# Tuning a minibinder against a SnoaL-like domain

The target is a SnoaL-like domain protein from an unclassified *Amycolatopsis*, and the starting design is an 82-residue minibinder. None of the designs here was made or assayed, so every structure and outcome is computed.

Target sequence: METVAEQFNARINAHDLTGLGRLMSDDHRFVDTGGNVVAGKRACLAAWSEFFVAFPEYRNVVDSVTTEGSRISITGHSICPGHPALEGPARWTAVISADELVAEWHVQQG

Starting design: MERSEDFLDLIAEVIRFALHFRAQFISRGIEANVRIFADGDSVTLTIKNGDDELDATVDEDNVREVLEELYEFFERIAERSQ

A model of the two together, with the target as the first chain:
């Protein structure tokens, strides 16, 4: 059975904005190690929309999944042909709400 | 009419604009730190590149001015980074 974090990642790989929105809490936040923060579900969906337009071949490859309480971490790597700045080892952490929605999506790359 | 002047639609327009340019910078290897806080009734954004910084609080009265500032800020960084 896939975790909600794995479902969220599958929606990223499918470029499925409707599916992503279904899995997000209303106060959803995106955070990465570059200091980028996007707070709010509508803002995050707009960000994914622009990202998918800019990088249509982007996808995340899952190697392992670890769960600790309300946090689910996925280790793997990203692929995006022609865009080496977006490629390489990564860790994605989903913070899960009591309603089993993704409240936060954190990206650690490198 | 609330739907045609919905604050959320305004937020989405500004956010889409800022992140469109961030995506272009990623493609060119140009670093830009973007922070957008759009929860509740406030929308703030901060964009940094080195020592250059743009801070804005967006409302219905200033959205066009913020979009122009964003455009000029990103154009300046893009020209400098060629």
């Amino acid at each position: 059975m896939e975790t909600v974090a794995e479902q969220f990642n599958a929606r990223i790989n499918a470029h499925d904005l409707t599916g992503l929105g279904r899995l997000m809490s209303d106060d959803h936040r995106f955070v990465d190690t570059g200091g980028n923060v996007v707070a709010g579900k509508r803002a995050c969906l707009a960000a994914w929309s622009e990202f998918f337009v800019a990088f249509p071949e982007y996808r995340n490859v899952v190697d392992s999944v670890t769960t600790e309480g309300s946090r689910i971490s996925i280790t793997g790597h990203s692929i995006c042909p022609g865009h080496p700045a977006l490629e390489g080892p990564a860790r994605w952490t989903a913070v899960i709400s009591a309603d089993e929605l993704v409240a936060e999506w954190h990206v650690q790359q490198g | 009419m609330e739907r045609s002047e919905d604050f959320l639609d305004l937020i989405a327009e500004v956010i889409r604009f800022a992140l469109h340019f961030r995506a272009q910078f990623i493609s060119r290897g140009i670093e830009a730190n973007v922070r957008i806080f759009a929860d509740g009734d406030s929308v703030t954004l901060t964009i940094k590149n080195g020592d250059d910084e743009l801070d804005a609080t967006v409302d219905e009265d200033n959205v066009r001015e913020v979009l122009e500032e964003l455009y000029e800020f990103f154009e300046r960084i893009a020209e400098r980074s060629q």

The binder meets the target along a strand and a helix. Its first strand, from N33 to A38, runs beside target residues G34 to A39 and pairs with them through backbone hydrogen bonds, while binder R35 and F37 rest against target V37.

The binder's first helix lies along a target helix. Binder L8, I15 and L19 touch target R42, A43 and A47, respectively. Binder R16 and H20 meet target E50, and binder R22 hydrogen-bonds to target N36. Farther along, binder A23 and I26 reach target F55, with I26 also touching target L86.

Each round makes one change to the binder and compares the result with the best design so far.

## Round 1: R16→I

The R16→I variant is predicted to associate less readily than the starting design. The helix arginine lies against target E50, where its positive charge complements the carboxylate. Isoleucine is shorter and uncharged, a likely disadvantage beside an acid, though the variant cannot be placed reliably enough to confirm this. R16 stays.

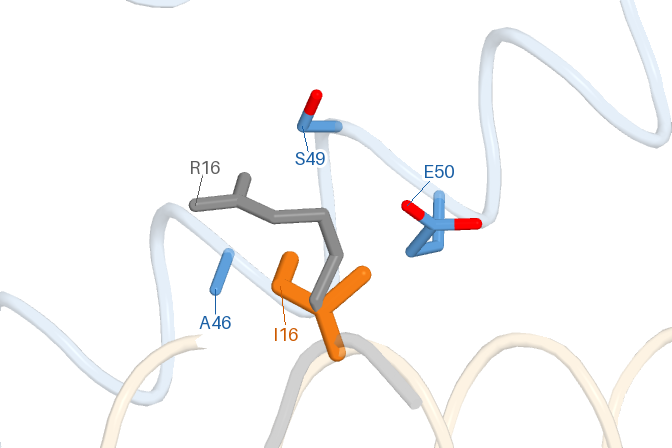
R16→I overlaid on the earlier pose near target A46, S49 and E50, with the old side chain gray, the new one orange and target residues blue. Only one of the repeated predictions is pictured each time, with dashes for its possible hydrogen bonds; the text counts only contacts that most of the models share.

## Round 2: I26→Y

I26→Y lowers predicted affinity. The binder's isoleucine makes nonpolar contact with target F55 and L86. Tyrosine brings a larger, rigid ring and a hydroxyl, which may fit that patch poorly. Its position on the target is uncertain, and I26 is kept.

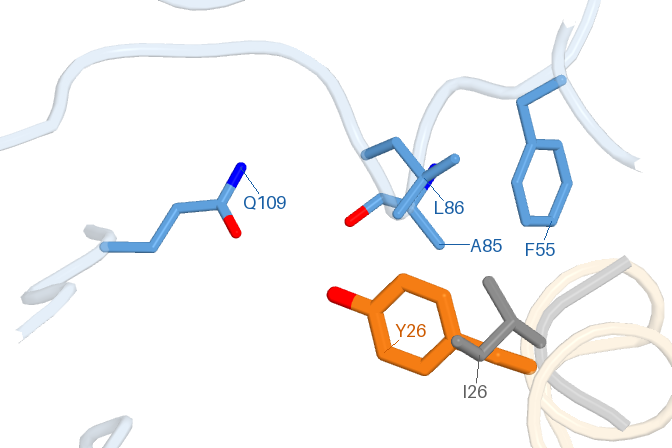
I26→Y overlaid on the earlier pose near target F55, A85, L86 and Q109.

## Round 3: I15→Y

Predicted affinity after I15→Y is reduced. Binder I15 touches target A43, whose small side chain lets the helices approach closely. A tyrosine might crowd that meeting point, but no dependable binding mode emerges to show it. The change is dropped.

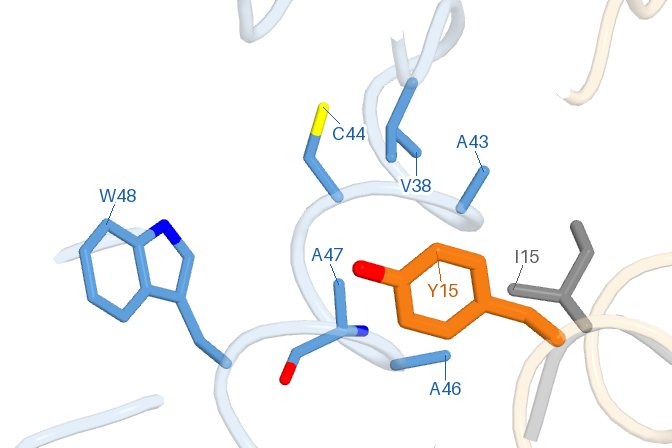
I15→Y overlaid on the earlier pose near target V38, A43, C44, A46, A47 and W48.

## Round 4: H20→N

The H20→N variant shows poorer predicted binding. The histidine on the binder's helix hydrogen-bonds to target E50. Asparagine can also donate a hydrogen bond, but its shorter reach may leave it unable to take over. The variant's placement is unresolved, and H20 remains.

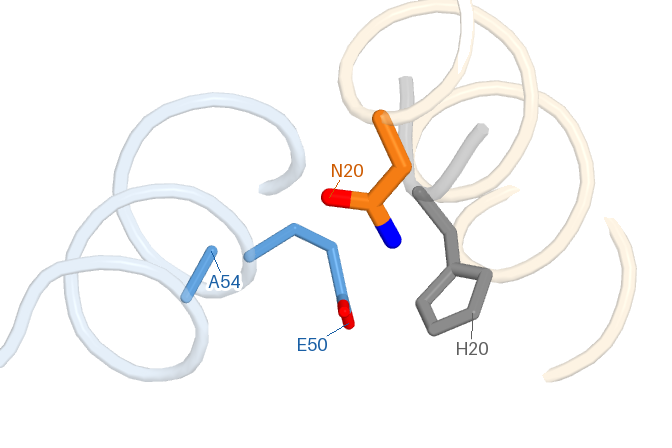
H20→N with target E50 and A54.

## Round 5: A38→I

Under A38→I, computed affinity moves downward. Binder A38 ends the paired stretch of strand, bonding through its backbone to target A39. Isoleucine generally suits strands, but its branched, nonpolar bulk may be awkward here. Without a trustworthy model of the complex, that is only an inference. The starting design is still the best so far.

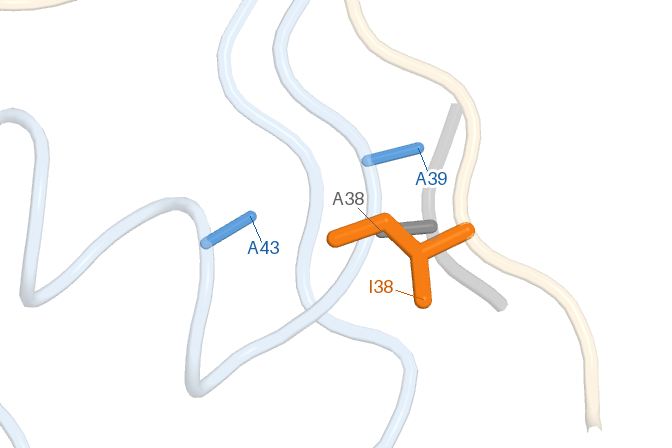
A38→I overlaid on the earlier pose near target A39 and A43.

## Round 6: V34→F

The V34→F variant is predicted to associate far more readily than the starting design. Like valine, the phenylalanine on the binder's strand forms backbone hydrogen bonds with target N36 and V37, and its ring adds no target contact.

The differences appear on the binder's helix. L19 gains contact with target A43 and A46, and H20 now nestles against target E50, while R16 leaves E50 and R22 loses its bond to target N36. One plausible reading is that the ring fills space within the binder and adjusts how the helix sits relative to the strand. F34 is carried forward.

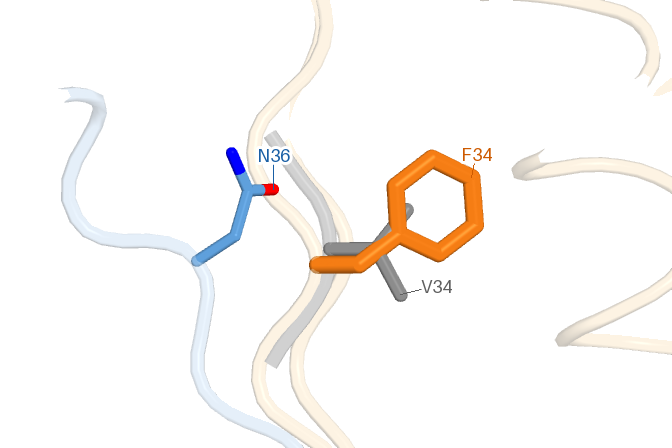
V34→F with target N36.

## Round 7: N33→R

N33→R keeps predicted affinity about the same. At the start of the binder's strand, asparagine hydrogen-bonds to the backbone of target G34 and G35. Arginine gives up those bonds and simply rests against G35, so either they contribute little or the new contact compensates. N33 stays.

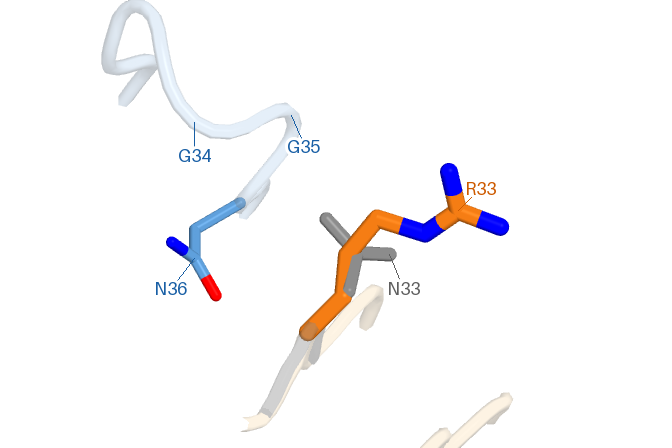
N33→R with target G34, G35 and N36.

## Round 8: F34→N

Predicted affinity after F34→N is sharply reduced. Asparagine could in principle make the same backbone bonds to target N36 and V37, yet the variant finds no convincing position on the target. A small polar side chain probably cannot supply the internal support proposed for the ring. F34 is retained.

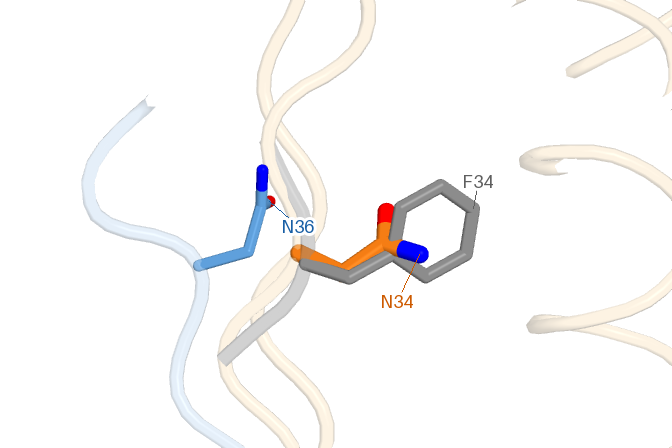
F34→N with target N36.

## Round 9: A23→R

The A23→R variant shows much poorer predicted binding. In the best design so far, this helix alanine sits against target E50. An opposite charge might seem a good match, but arginine also needs much more room. Crowding is a possible cause, although the bound arrangement is uncertain. The change is discarded.

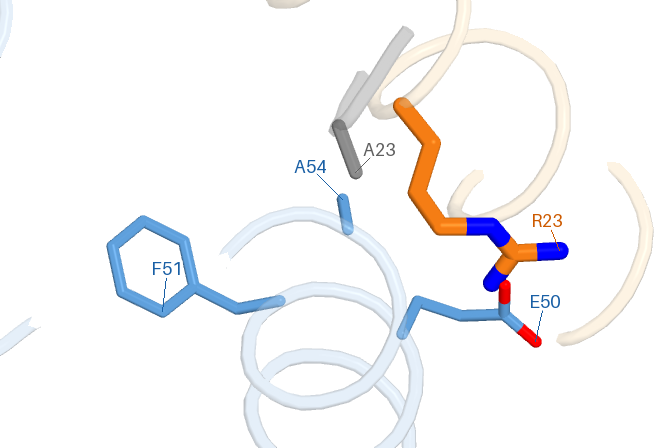
A23→R overlaid on the earlier pose near target E50, F51 and A54.

## Round 10: A23→W

Under A23→W, computed affinity moves steeply downward. The tryptophan touches target A47, E50, F51 and F55 and hydrogen-bonds to the backbone of A47. Binder R16 returns to target E50, and binder R22 forms a salt bridge with target D32 and touches target N36.

However, binder H20 loses both its bond and its close fit to target E50, and binder L19 leaves target A43. The large ring appears to win contacts by displacing its neighbors. Together with round 9, this suggests that position 23 needs a small side chain, and A23 stays.

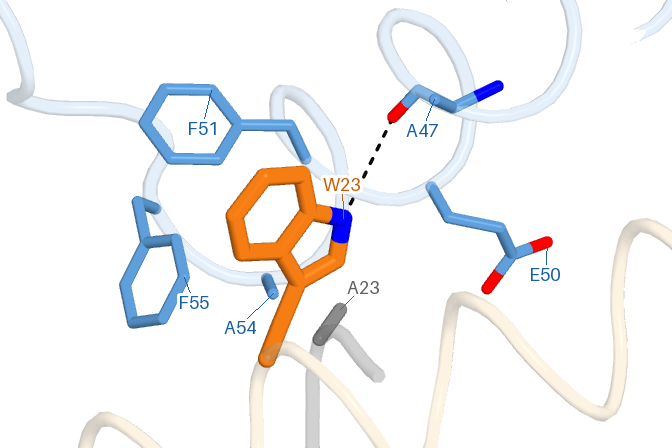
A23→W with target A47, E50, F51, A54 and F55.

## Round 11: I15→D

The I15→D variant is predicted to associate far less readily than the best design so far. Aspartate replaces the nonpolar contact with target A43 by a charge that is costly to bury, and no reliable complex is obtained. Since tyrosine also fared worse, the site seems to prefer a medium-sized aliphatic residue. I15 is kept.

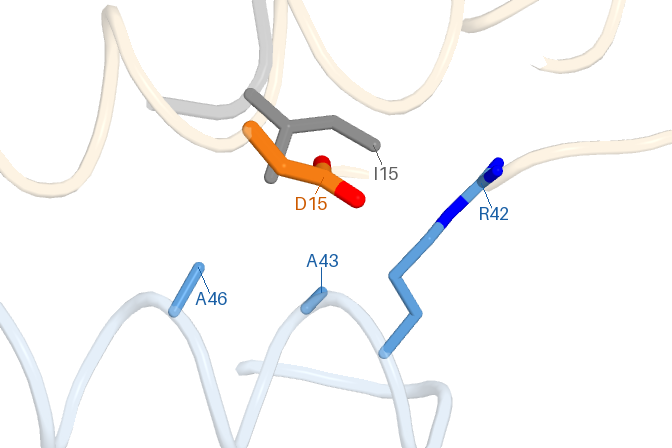
I15→D overlaid on the earlier pose near target R42, A43 and A46.

## Round 12: I26→V

I26→V lowers predicted affinity. Valine still touches target F55 and L86, so the contacts alone do not explain the loss. Being one carbon smaller, it may cover the patch less fully. With both a larger and a smaller replacement disfavored, I26 remains.

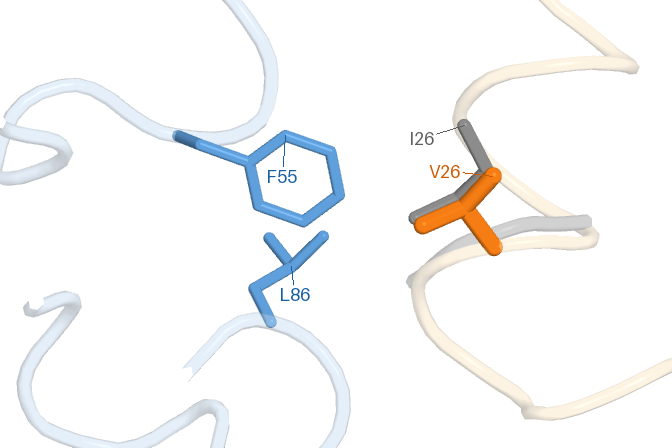
I26→V with target F55 and L86.

## Round 13: A38→Q

Predicted affinity after A38→Q is improved. Glutamine preserves the backbone pairing with target A39 and adds a hydrogen bond to the backbone of target A43. Meanwhile, binder L19 loses contact with target A43, and binder A23 with target E50.

The new bond, which ties the binder's strand to the target helix, plausibly outweighs those losses. The isoleucine tried here on the starting design had no polar group to offer. Q38 is carried forward alongside F34.

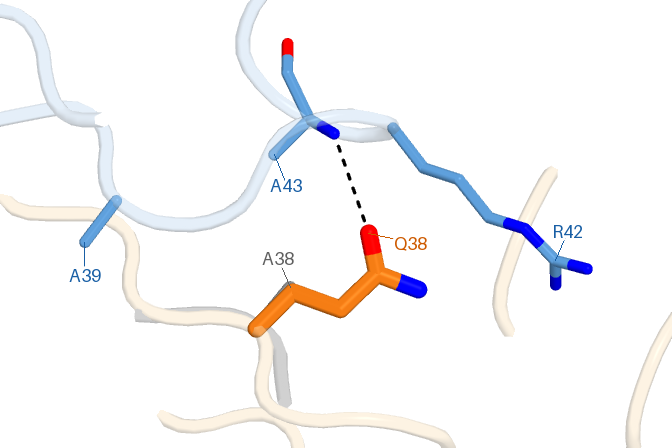
A38→Q with target A39, R42 and A43.

## Round 14: N33→R

With Q38 in place, the N33→R variant shows essentially unchanged predicted binding. Arginine again trades hydrogen bonds to the backbone of target G34 and G35 for simple contact with G35. The position tolerates either residue in both settings, and N33 is retained.

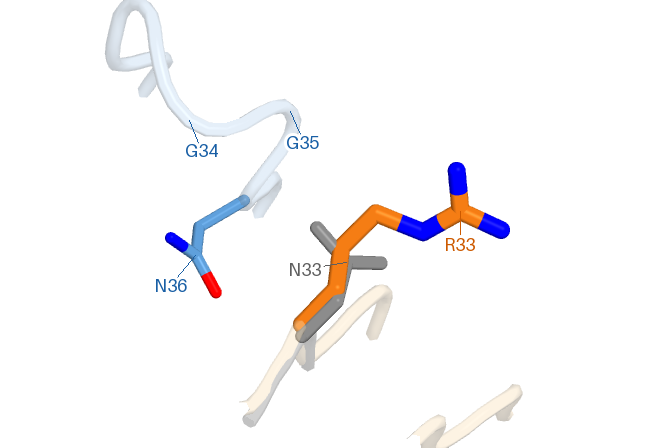
N33→R with target G34, G35 and N36.

## Round 15: D61→E

Under D61→E, computed affinity hardly moves. This residue lies in a binder loop, and neither acid makes lasting contact with the target. Binder Q38 picks up a contact with target R42, to no evident benefit. D61 stays.

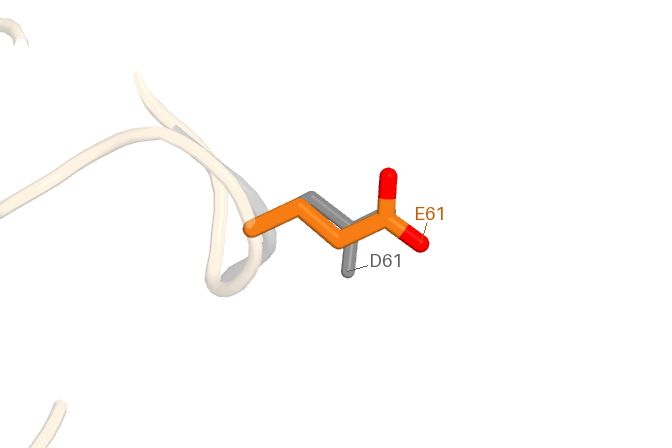
D61→E, with no target residue close enough to be drawn.

## Round 16: F34→V

The F34→V variant is predicted to associate far less readily than the best design so far. Backbone bonds to target N36 and V37 persist, but the binder's helix contacts shift. L19 loses target A46, R16 and L19 gain contact with target E50, and R22 regains its bond to target N36.

This partly reverses the rearrangement of round 6 and supports an indirect role for the ring, one that Q38 does not replace. F34 is kept.

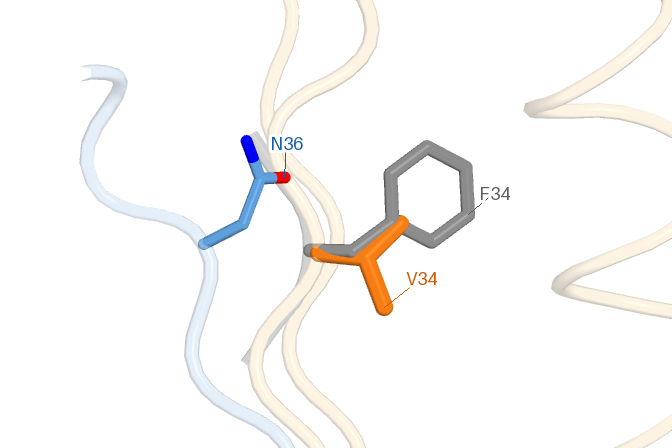
F34→V with target N36.

## The final design

The best design overall carries V34→F and A38→Q and is predicted to bind far better than the starting design. Its interface is modelled with confidence. In that model the strands remain paired, binder R16 forms a salt bridge with target E50, and binder S27 joins I26 against target F55.

Final sequence: MERSEDFLDLIAEVIRFALHFRAQFISRGIEANFRIFQDGDSVTLTIKNGDDELDATVDEDNVREVLEELYEFFERIAERSQ

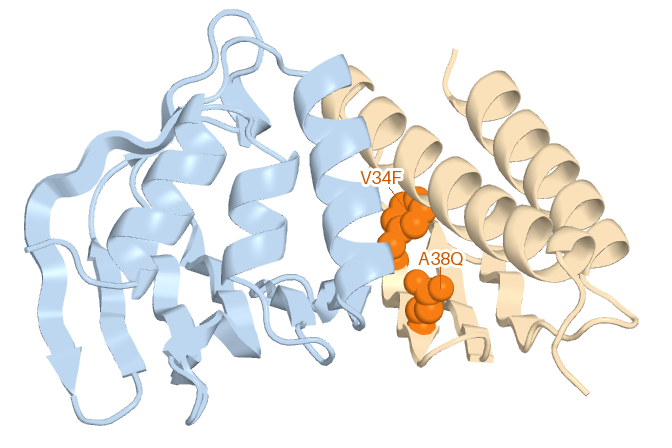
The whole final complex, with the target pale blue, the binder pale orange and side chains that differ from the start as orange spheres.

## What this target wants from a binder

The predictions favor a binder strand, positions 33 to 38, paired with the target's backbone from G34 to A39. Phenylalanine is strongly preferred at binder position 34, apparently for its effect on the helix. At 38 they favor glutamine, which can hydrogen-bond to the backbone of target A43. Position 33 accepts asparagine or arginine, and loop position 61 accepts either acid.

On the binder's helix, they favor isoleucine at 15 against target A43 and at 26 against target F55 and L86, with arginine at 16 and histidine at 20 facing target E50. Binder L19, never varied, covers target A46 and A47. Position 23 does best as a small alanine.

The predictions argue against bulk at binder position 23, a charge or large ring at 15, a larger or smaller residue at 26, valine or asparagine at 34, isoleucine at 38, and shorter substitutes at 16 and 20. An added contact is a poor guide on its own, because a side chain that reaches more of the target may also push its neighbors out of place.